# Substitutions in a helical minibinder against a SnoaL-like protein

The target was a SnoaL-like domain-containing protein, or possibly one domain of it. The site combined exposed loops with neighbouring strand and helix surfaces, offering aromatic side chains, acidic groups and accessible backbone.

Target sequence: MDDLTLPAAIAAFITATNAADSDQFVAQFTPDAVLDDWGTTYNGPTEIAKWNQTDNIGKQSHFELEDFTQDNAMTWTVQLNVTGNGFNGTSPFRMTIKDDLLVRVEILPD

The starting design was an 85-residue minibinder: SAKAERIGRQIMGNVRKALDILALADDGRFPLEDVAREAKWAIMGASSLLRTNDFSDRRRLRELQRAVQEAYDGYMALLERIRAQ

Co-folded model of the target and the binder:
């Protein structure tokens, strides 16, 4: 508990998705955040909200946290099992925090 | 094993689905971004199955890895086309 806990924004990324709370989901990102989904980039909260509708909450995605590691002071790699009407399976999400918010989310290839 | 063979068939099914979807990029009826998204989901599914299951037959494993890589290469080529628009 003491040494390795997920930042609140990462936990909220997961819980907002599972609750289908799009406003809370988007609120976790900085104004200059980038989401990179297998090479397609979404710049800023407006584009990230579109991704949320086309690929995430709009596809009824549900996340189960399987594991995470802290890569450095700002970055975590989170292994999420995803179910829903889009992608189904486990994928690594690399998430970078600045000022307690998400500045970058990368959905990585294996 | 019987499980590994079934999962291998699922991987190849996802690869075939991805390749069929990618071919829709030449159809002209669909936004390229939608084609890429659907292909991506199929490839991600195949990749997840490959990573989370054991395959003792190393030749078969290499065949599955190559098939997923070929689909992924097609997806990346489509992304390059989209970026060039």
């Amino acid at each position: 508990m003491d040494d390795l806990t997920l930042p609140a924004a990462i936990a909220a990324f997961i819980t907002a998705t599972n609750a289908a709370d799009s406003d809370q989901f988007v609120a976790q990102f900085t104004p200059d955040a980038v989401l990179d989904d297998w090479g397609t980039t979404y710049n800023g909260p407006t584009e990230i909200a579109k991704w949320n509708q086309t690929d995430n909450i709009g596809k009824q995605s549900h996340f189960e946290l399987e594991d995470f590691t802290q890569d450095n002071a700002m970055t975590w790699t989170v292994q999420l099992n995803v179910t829903g009407n889009g992608f189904n399976g486990t994928s690594p999400f690399r998430m970078t925090i600045k000022d307690d918010l998400l500045v970058r989310v990368e959905i990585l290839p294996d | 094993s019987a499980k590994a063979e079934r999962i291998g068939r699922q991987i190849m099914g996802n690869v075939r689905k991805a390749l069929d979807i990618l071919a829709l990029a030449d159809d002209g009826r669909f936004p390229l971004e939608d084609v890429a998204r659907e292909a991506k989901w199929a490839i991600m599914g195949a990749s997840s199955l490959l990573r989370t299951n054991d395959f003792s037959d190393r030749r078969r494993l290499r065949e599955l890895q190559r098939a997923v890589q070929e689909a992924y290469d097609g997806y990346m080529a489509l992304l390059e086309r989209i970026r060039a628009q």

All structures and binding outcomes here were computed, and none was measured experimentally.

The binder's helix 2 lay across target Asp37, Trp38, Asp55 and the stretch from Gly86 to Thr90. Helix 3 met target Trp38, Gly39 and Pro109. Each step changed the working design, meaning the best one so far, and was compared with it. Substitutions always refer to the binder.

## Step 1: W41F

Binder Trp41, in helix 2, rested against target Asp55, Lys59, Gly86 and Phe87. Replacing it with phenylalanine gave a predicted gain, and W41F entered the working design.

Phe41 kept the same partners, while binder Arg37 gained contact with target Thr54 and binder Ser48 with target Phe87. The smaller ring probably let the helix settle closer while preserving aromatic packing.

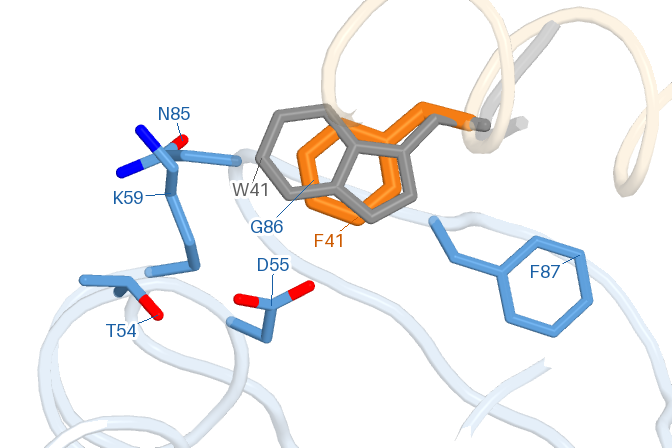
W41F is shown near target Asp55, Lys59, Gly86 and Phe87, with the old side chain gray, the new one orange and target residues blue. Throughout, dashed lines are the polar contacts of just the one model drawn; the text follows the consensus of the predictions, so the two can differ.

## Step 2: F41Y, R51N and L79K

In helix 2, Phe41 sat in the patch around target Phe87, and Arg51 hydrogen-bonded to the backbone of target Thr90 and touched Asp110. Leu79, in helix 3, lay against target Gly39. With all three replaced, the design was less likely to bind, by the model, and was set aside.

Tyr41 and Lys79 formed hydrogen bonds to target Asp55 and Thr40, respectively, but Asn51 only grazed target Asp110, and binder Arg37 left target Thr54. Asparagine's shorter reach may have mattered, though it was not tested separately.

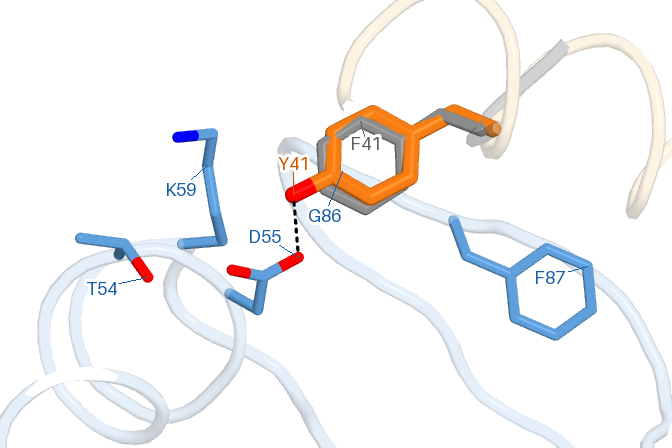
F41Y is shown with target Thr54, Asp55, Lys59, Gly86 and Phe87.

## Step 3: M44R, R60L and R83K

Met44, in helix 2, contacted target Trp38 and Phe87. In helix 3, Arg60 had no lasting target contact, while Arg83 hydrogen-bonded to the backbone of target Gly39. The combination brought a predicted loss and was dropped.

Arg44 retained both aromatic partners and added a hydrogen bond to target Ser91, and Leu60 stayed off the interface. Lys83 merely brushed target Gly39, and binder Arg37 lost its salt bridge to target Asp55. Either those lost interactions or a charge among aromatic rings could have been responsible.

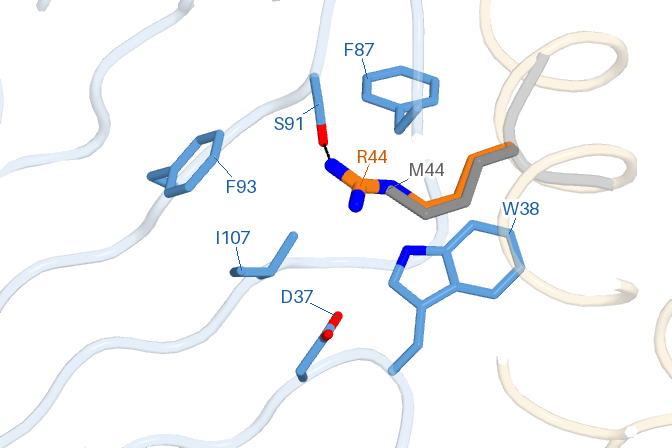
M44R is shown with target Trp38, Phe87 and Ser91.

## Step 4: E38D and M44L

Both substitutions lay in helix 2, where Glu38 lightly touched target Lys59 and Met44 met target Trp38 and Phe87. A large predicted loss followed, and neither was kept.

The model could not place this variant reliably, so its contacts were unknown. Both changes preserved chemical class while shortening the side chain, suggesting that shape mattered at one position or both.

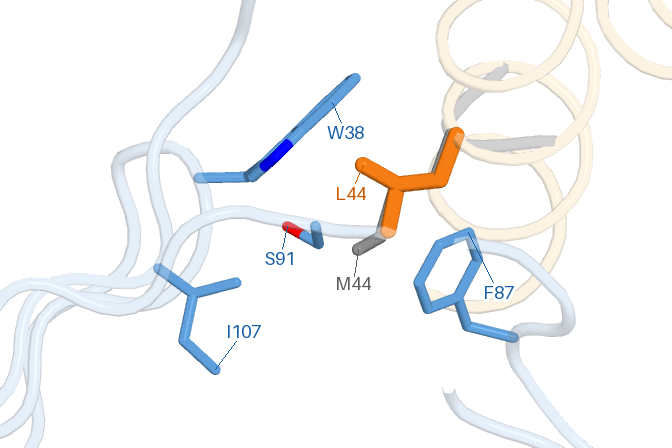
M44L is shown near target Trp38 and Phe87, with the variant overlaid on the earlier design's pose.

## Step 5: S48P and L79M

Ser48, in helix 2, touched target Phe87 and hydrogen-bonded to the backbone of Thr90, while Leu79 of helix 3 rested on target Gly39. The variant was far less likely to bind, by the model, and was discarded.

No dependable binding arrangement emerged. Proline lacks both serine's hydroxyl and the backbone NH that a helix needs, making it a plausible but unproven cause.

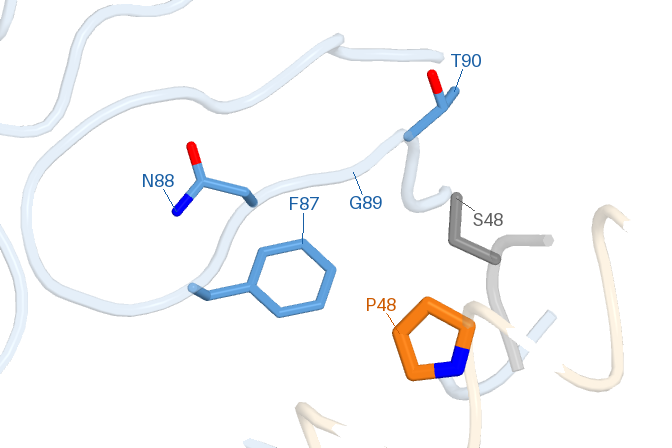
S48P is shown with target Phe87, Asn88, Gly89 and Thr90.

## Step 6: N14H and I43T

Asn14, in helix 1, made no persistent target contact, and Ile43, in helix 2, lay against target Trp38. The pair produced a predicted gain, so both joined W41F in the working design.

His14 remained away from the target, and Thr43 still touched target Trp38. A smaller, more polar residue may have suited the edge of that ring, but the contacts did not explain the gain or assign it to either change.

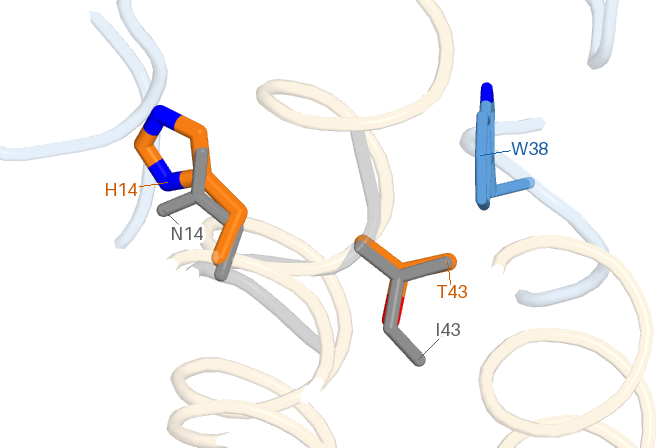
I43T and N14H are shown with target Trp38.

## Step 7: K40I and F41E

Lys40, in helix 2, lay against target Asp37 and Trp38 and formed salt bridges with Asp37 and Asp55. Its neighbour Phe41 contacted target Asp55, Lys59, Gly86 and Phe87. Changing both caused a large predicted loss, leaving the working design unchanged.

The binder's placement became uncertain. Removing a positive charge and an aromatic ring while adding a negative charge probably made a poor match for this acidic surface.

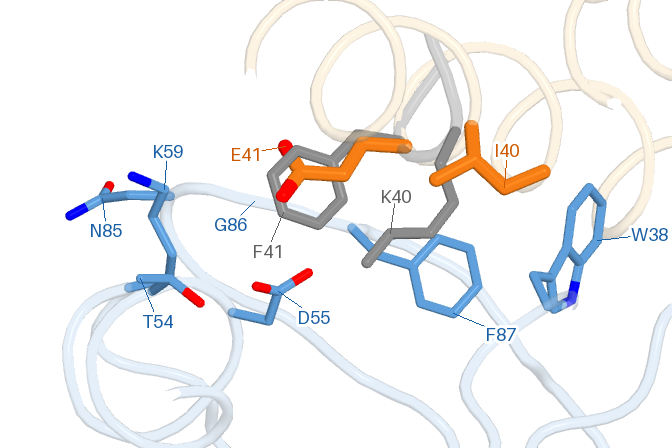
F41E and K40I are shown near target Trp38, Asp55, Lys59 and Phe87, with the variant overlaid on the earlier design's pose.

## Step 8: R37H, M44V and Y75P

In helix 2, Arg37 touched target Thr54 and formed a salt bridge with Asp55, while Met44 contacted target Trp38 and Phe87. Tyr75, in helix 3, leaned on target Trp38 and hydrogen-bonded to its backbone. By the model, the triple variant was much less likely to bind, and it was dropped.

There was no trustworthy complex to inspect. Histidine is short and mostly uncharged, valine has little reach, and proline disrupts helices, so any of them could have contributed.

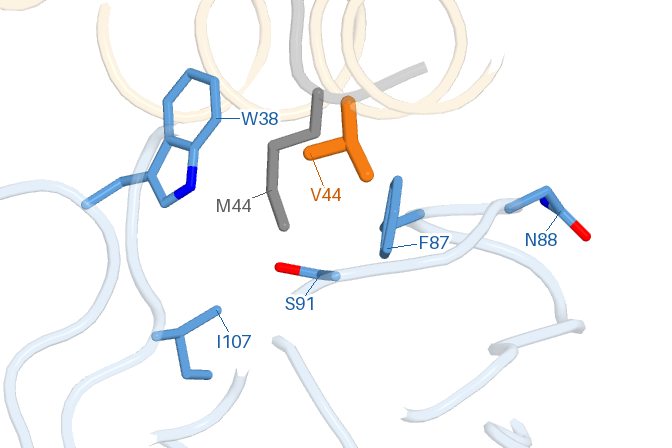
M44V is shown near target Trp38 and Phe87, with the variant overlaid on the earlier design's pose.

## Step 9: M44L

Met44, the helix 2 residue against target Trp38 and Phe87, was changed to leucine alone. The predicted loss was large, and methionine stayed.

Leu44 still touched both rings, although binder Tyr72 lost contact with target Pro109. Methionine's flexible, unbranched chain probably fitted these rings in a way that branched leucine could not. This substitution might also have been enough to account for step 4.

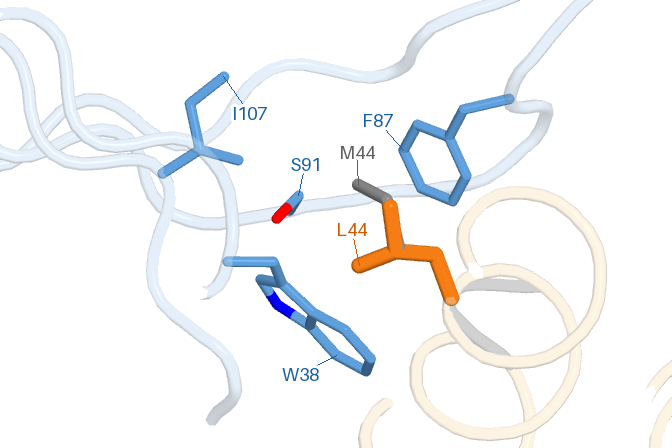
M44L is shown with target Trp38, Phe87, Ser91 and Ile107.

## Step 10: F41Q

Glutamine replaced Phe41, whose ring projected from helix 2 toward target Asp55, Lys59, Gly86 and Phe87. This made the design far less likely to bind, by the model, and was not adopted.

No reliable docking was found. With only one change, the result suggested that a flexible polar amide could not replace the ring's broad, flat packing surface.

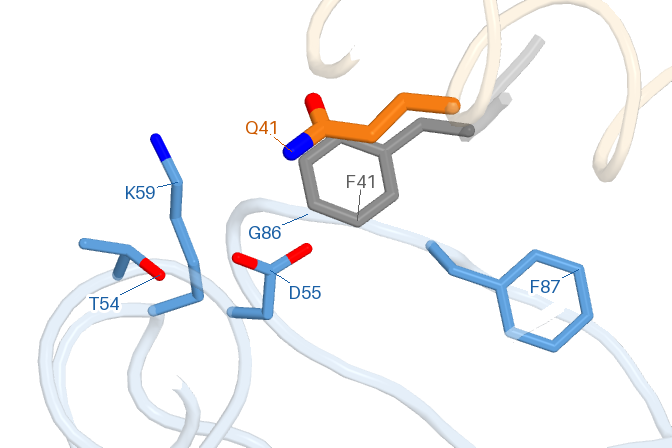
F41Q is shown with target Thr54, Asp55, Lys59, Gly86 and Phe87.

## Step 11: F41Y

Phe41 of helix 2, seated against the same target patch, was changed to tyrosine alone. Predicted binding was essentially unchanged, and the working design kept phenylalanine.

Tyr41 hydrogen-bonded to target Asp55 and retained Lys59, Gly86 and Phe87. However, binder Arg37 left target Thr54 and approached the similarly charged Lys59, perhaps offsetting the new bond. The loss in step 2 therefore more probably involved R51N or L79K, although the working design had since changed.

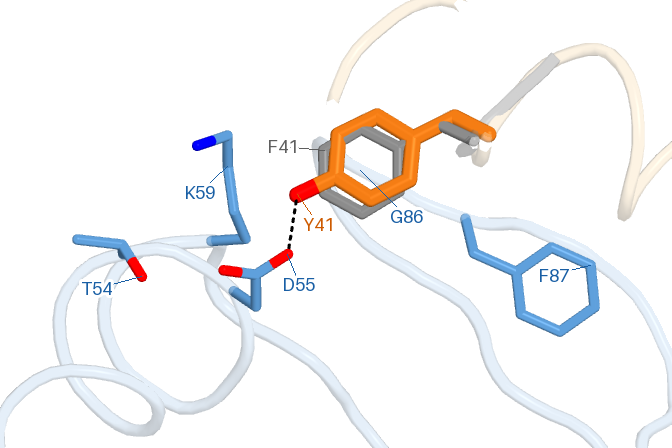
F41Y is shown beside target Asp55, Lys59, Gly86 and Phe87.

## Step 12: F41Q and Y72W

Phe41 of helix 2 occupied the patch beside target Phe87, and Tyr72 of helix 3 contacted target Trp38 and Pro109. Together the substitutions gave a large predicted loss, and both were discarded.

The model found no convincing placement. F41Q had already done this alone, so the step revealed little about Trp72 except that it did not compensate.

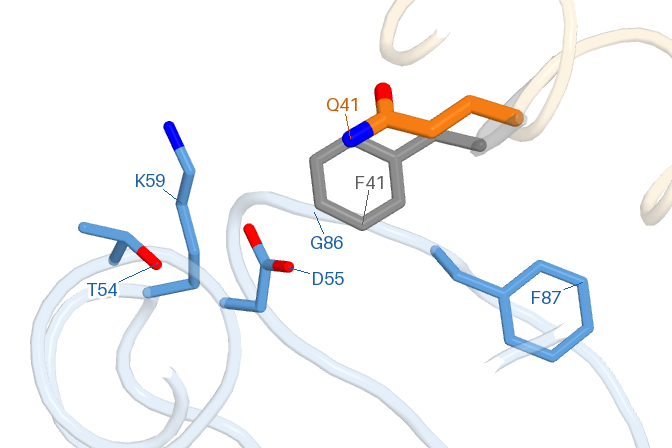
F41Q is shown beside target Asp55, Lys59, Gly86 and Phe87.

## Step 13: M44L, Y75N and L79V

Met44 of helix 2 met target Trp38 and Phe87. In helix 3, Tyr75 touched target Trp38 and bonded to its backbone, and Leu79 lay on target Gly39. The model rated this variant much less likely to bind, so it was set aside.

Its position on the target was unresolved. M44L could have sufficed, although the smaller helix 3 residues may also have removed useful packing.

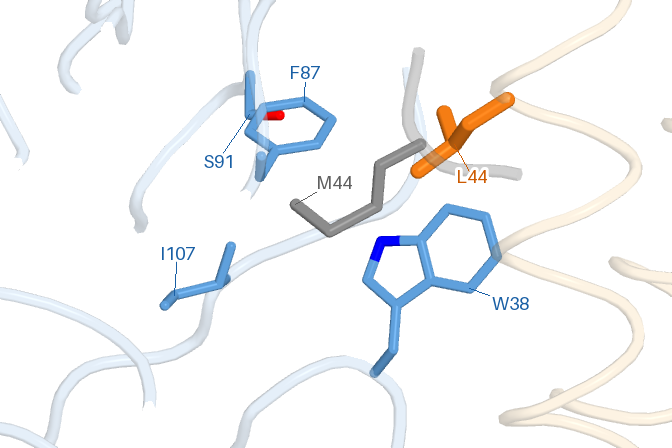
M44L is shown beside target Trp38 and Phe87.

## Step 14: S48A and Y75W

Ser48, in helix 2, touched target Phe87 and Gly89 and hydrogen-bonded to the Thr90 backbone. Tyr75, in helix 3, met both the side-chain region and the backbone of target Trp38. The outcome was a large predicted loss, and neither change was retained.

Ala48 kept only target Phe87, and Trp75 touched target Trp38 without the hydrogen bond. Binder Lys40 lost its packing against target Asp37 and Trp38, and binder Tyr72 left target Pro109, though binder Glu38 gained a salt bridge with target Lys59. The missing serine hydroxyl, the bulkier ring, or both may have shifted the interface.

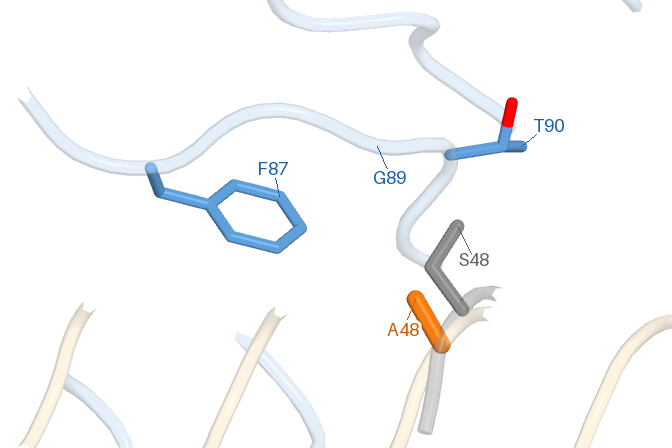
S48A is shown with target Phe87, Gly89 and Thr90.

## Step 15: F41L, M44F and L79F

Phe41 and Met44 of helix 2 shared target Phe87, with Met44 also reaching Trp38, while Leu79 of helix 3 touched target Gly39. These exchanges left the design far less likely to bind, by the model, and were dropped.

No credible complex was obtained. All the new residues were hydrophobic, which suggested that nonpolar character was insufficient without the appropriate shape.

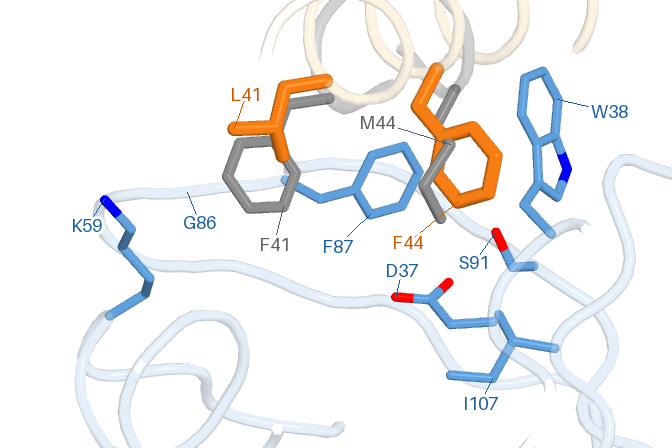
M44F and F41L are shown with target Trp38, Lys59, Gly86 and Phe87.

## Step 16: G45A, D54S and Y72K

Gly45, in helix 2, skimmed target Phe87 and Asn88. Binder Asp54, in a loop, had no stable target contact, and Tyr72, in helix 3, touched target Trp38 and Pro109. The new design was more likely to bind, by the model, and all three substitutions were carried forward.

Lys72 kept target Trp38 and exchanged the Pro109 contact for a salt bridge with Asp110. Ala45 touched as lightly as glycine had, Ser54 stayed clear, and binder Tyr75 lost its hydrogen bond to target Trp38. The salt bridge, alanine's preference for helices and the removal of a negative charge near an acidic target could each have helped, but none was isolated.

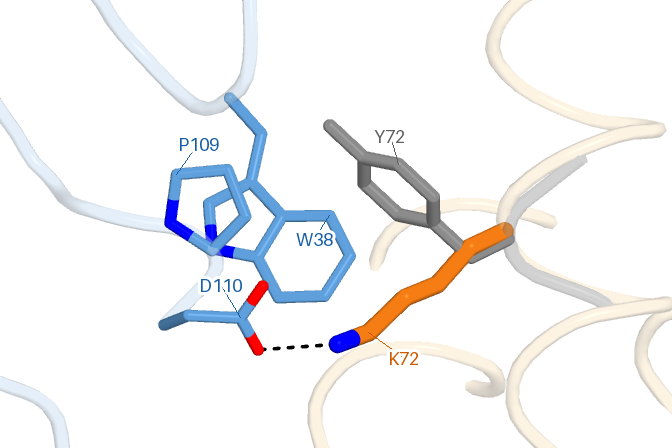
Y72K is shown with target Trp38, Pro109 and Asp110.

## Step 17: R37K and M44L

In helix 2, Arg37 touched target Thr54 and paired with Asp55, while Met44 contacted target Trp38 and Phe87. A large predicted loss resulted, and the working design stood.

The binder could not be positioned with confidence. Lysine preserved the charge at position 37, but the earlier effect of M44L alone prevented any separate judgement of it.

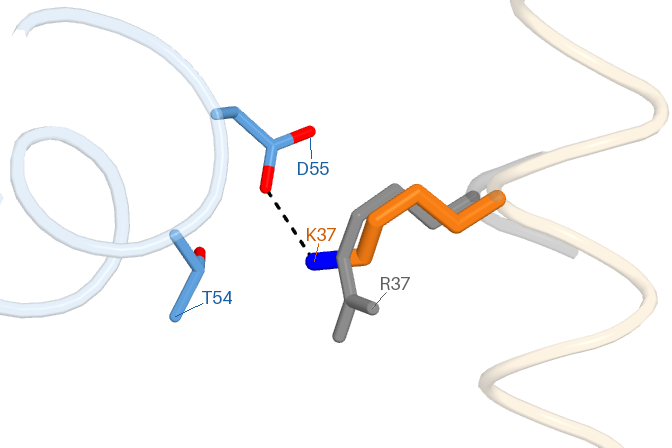
R37K is shown with target Thr54 and Asp55.

## Step 18: F41R, S48P and Y75W

In helix 2, Phe41 lay beside target Lys59 and Phe87, and Ser48 bonded to the backbone of target Thr90. Tyr75 of helix 3 rested against target Trp38. This combination was much less likely to bind, by the model, and was not kept.

No settled arrangement was predicted. Arginine would have replaced a ring with a positive charge near target Lys59, and proline probably distorted the helix, but their effects could not be separated from that of Y75W.

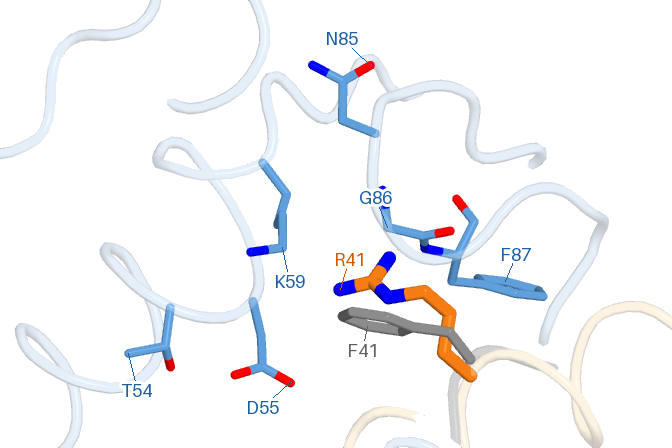
F41R is shown near target Asp55, Lys59 and Phe87, with the variant overlaid on the earlier design's pose.

## Step 19: F41A, A45I and K72H

In helix 2, Phe41 contacted target Asp55, Lys59, Gly86 and Phe87, and Ala45 grazed target Phe87 and Asn88. Lys72 of helix 3 touched target Trp38 and paired with Asp110. Replacing them brought a large predicted loss, and the variant was discarded.

The model gave no dependable placement. Ala41 may have left a gap, Ile45 may have crowded the target loop, and His72 probably could not sustain the salt bridge.

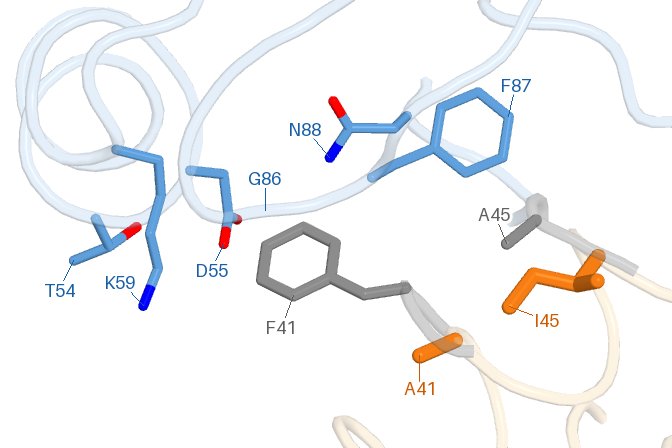
F41A and A45I are shown with target Asp55, Lys59, Gly86, Phe87 and Asn88.

## The final design

The best design was the one from step 16, carrying N14H, W41F, I43T, G45A, D54S and Y72K. It represented a large predicted gain over the start, and its interface was modelled with confidence.

Final sequence: SAKAERIGRQIMGHVRKALDILALADDGRFPLEDVAREAKFATMAASSLLRTNSFSDRRRLRELQRAVQEAKDGYMALLERIRAQ

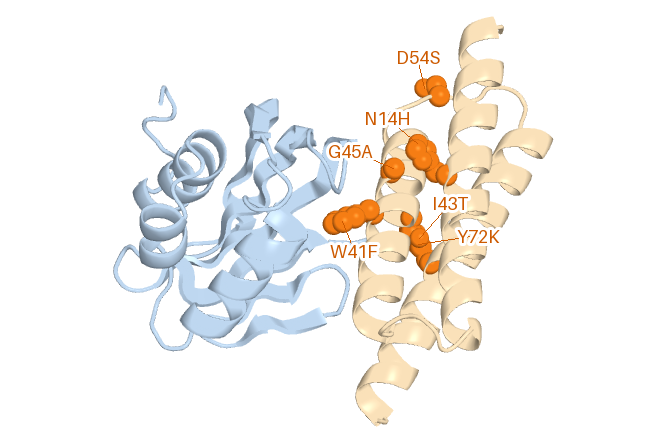
The whole final complex is shown with the target pale blue, the binder pale orange and the side chains that differ from the start as orange spheres.

## What this target wants from a binder

The predictions favored a helix fitted closely against target Trp38 and Phe87, with the clearest evidence at binder positions 41 and 44. Position 41 preferred phenylalanine to tryptophan, tolerated tyrosine and fared poorly with glutamine. Position 44 favored flexible, unbranched methionine, and even leucine caused a large predicted loss.

Other preferences rested on contacts and combined substitutions. Positively charged binder Arg37, Lys40 and Lys72 complemented target Asp37, Asp55 and Asp110. Binder Ser48 and Arg51 offered hydrogen bonds to the backbone of target Thr90, as Arg83 did to target Gly39. Binder Thr43, Ser47 and Tyr75 surrounded target Trp38, Leu79 covered target Gly39, and small Ala45 fitted beside target Phe87.

The predictions argued for avoiding nonaromatic residues at position 41, branched or bulky ones at 44, prolines within the contacting helices, and the removal of charges that paired with the target's aspartates. An added hydrogen bond did not by itself improve predicted binding, and the favored designs preserved the aromatic packing along with the polar contacts around it.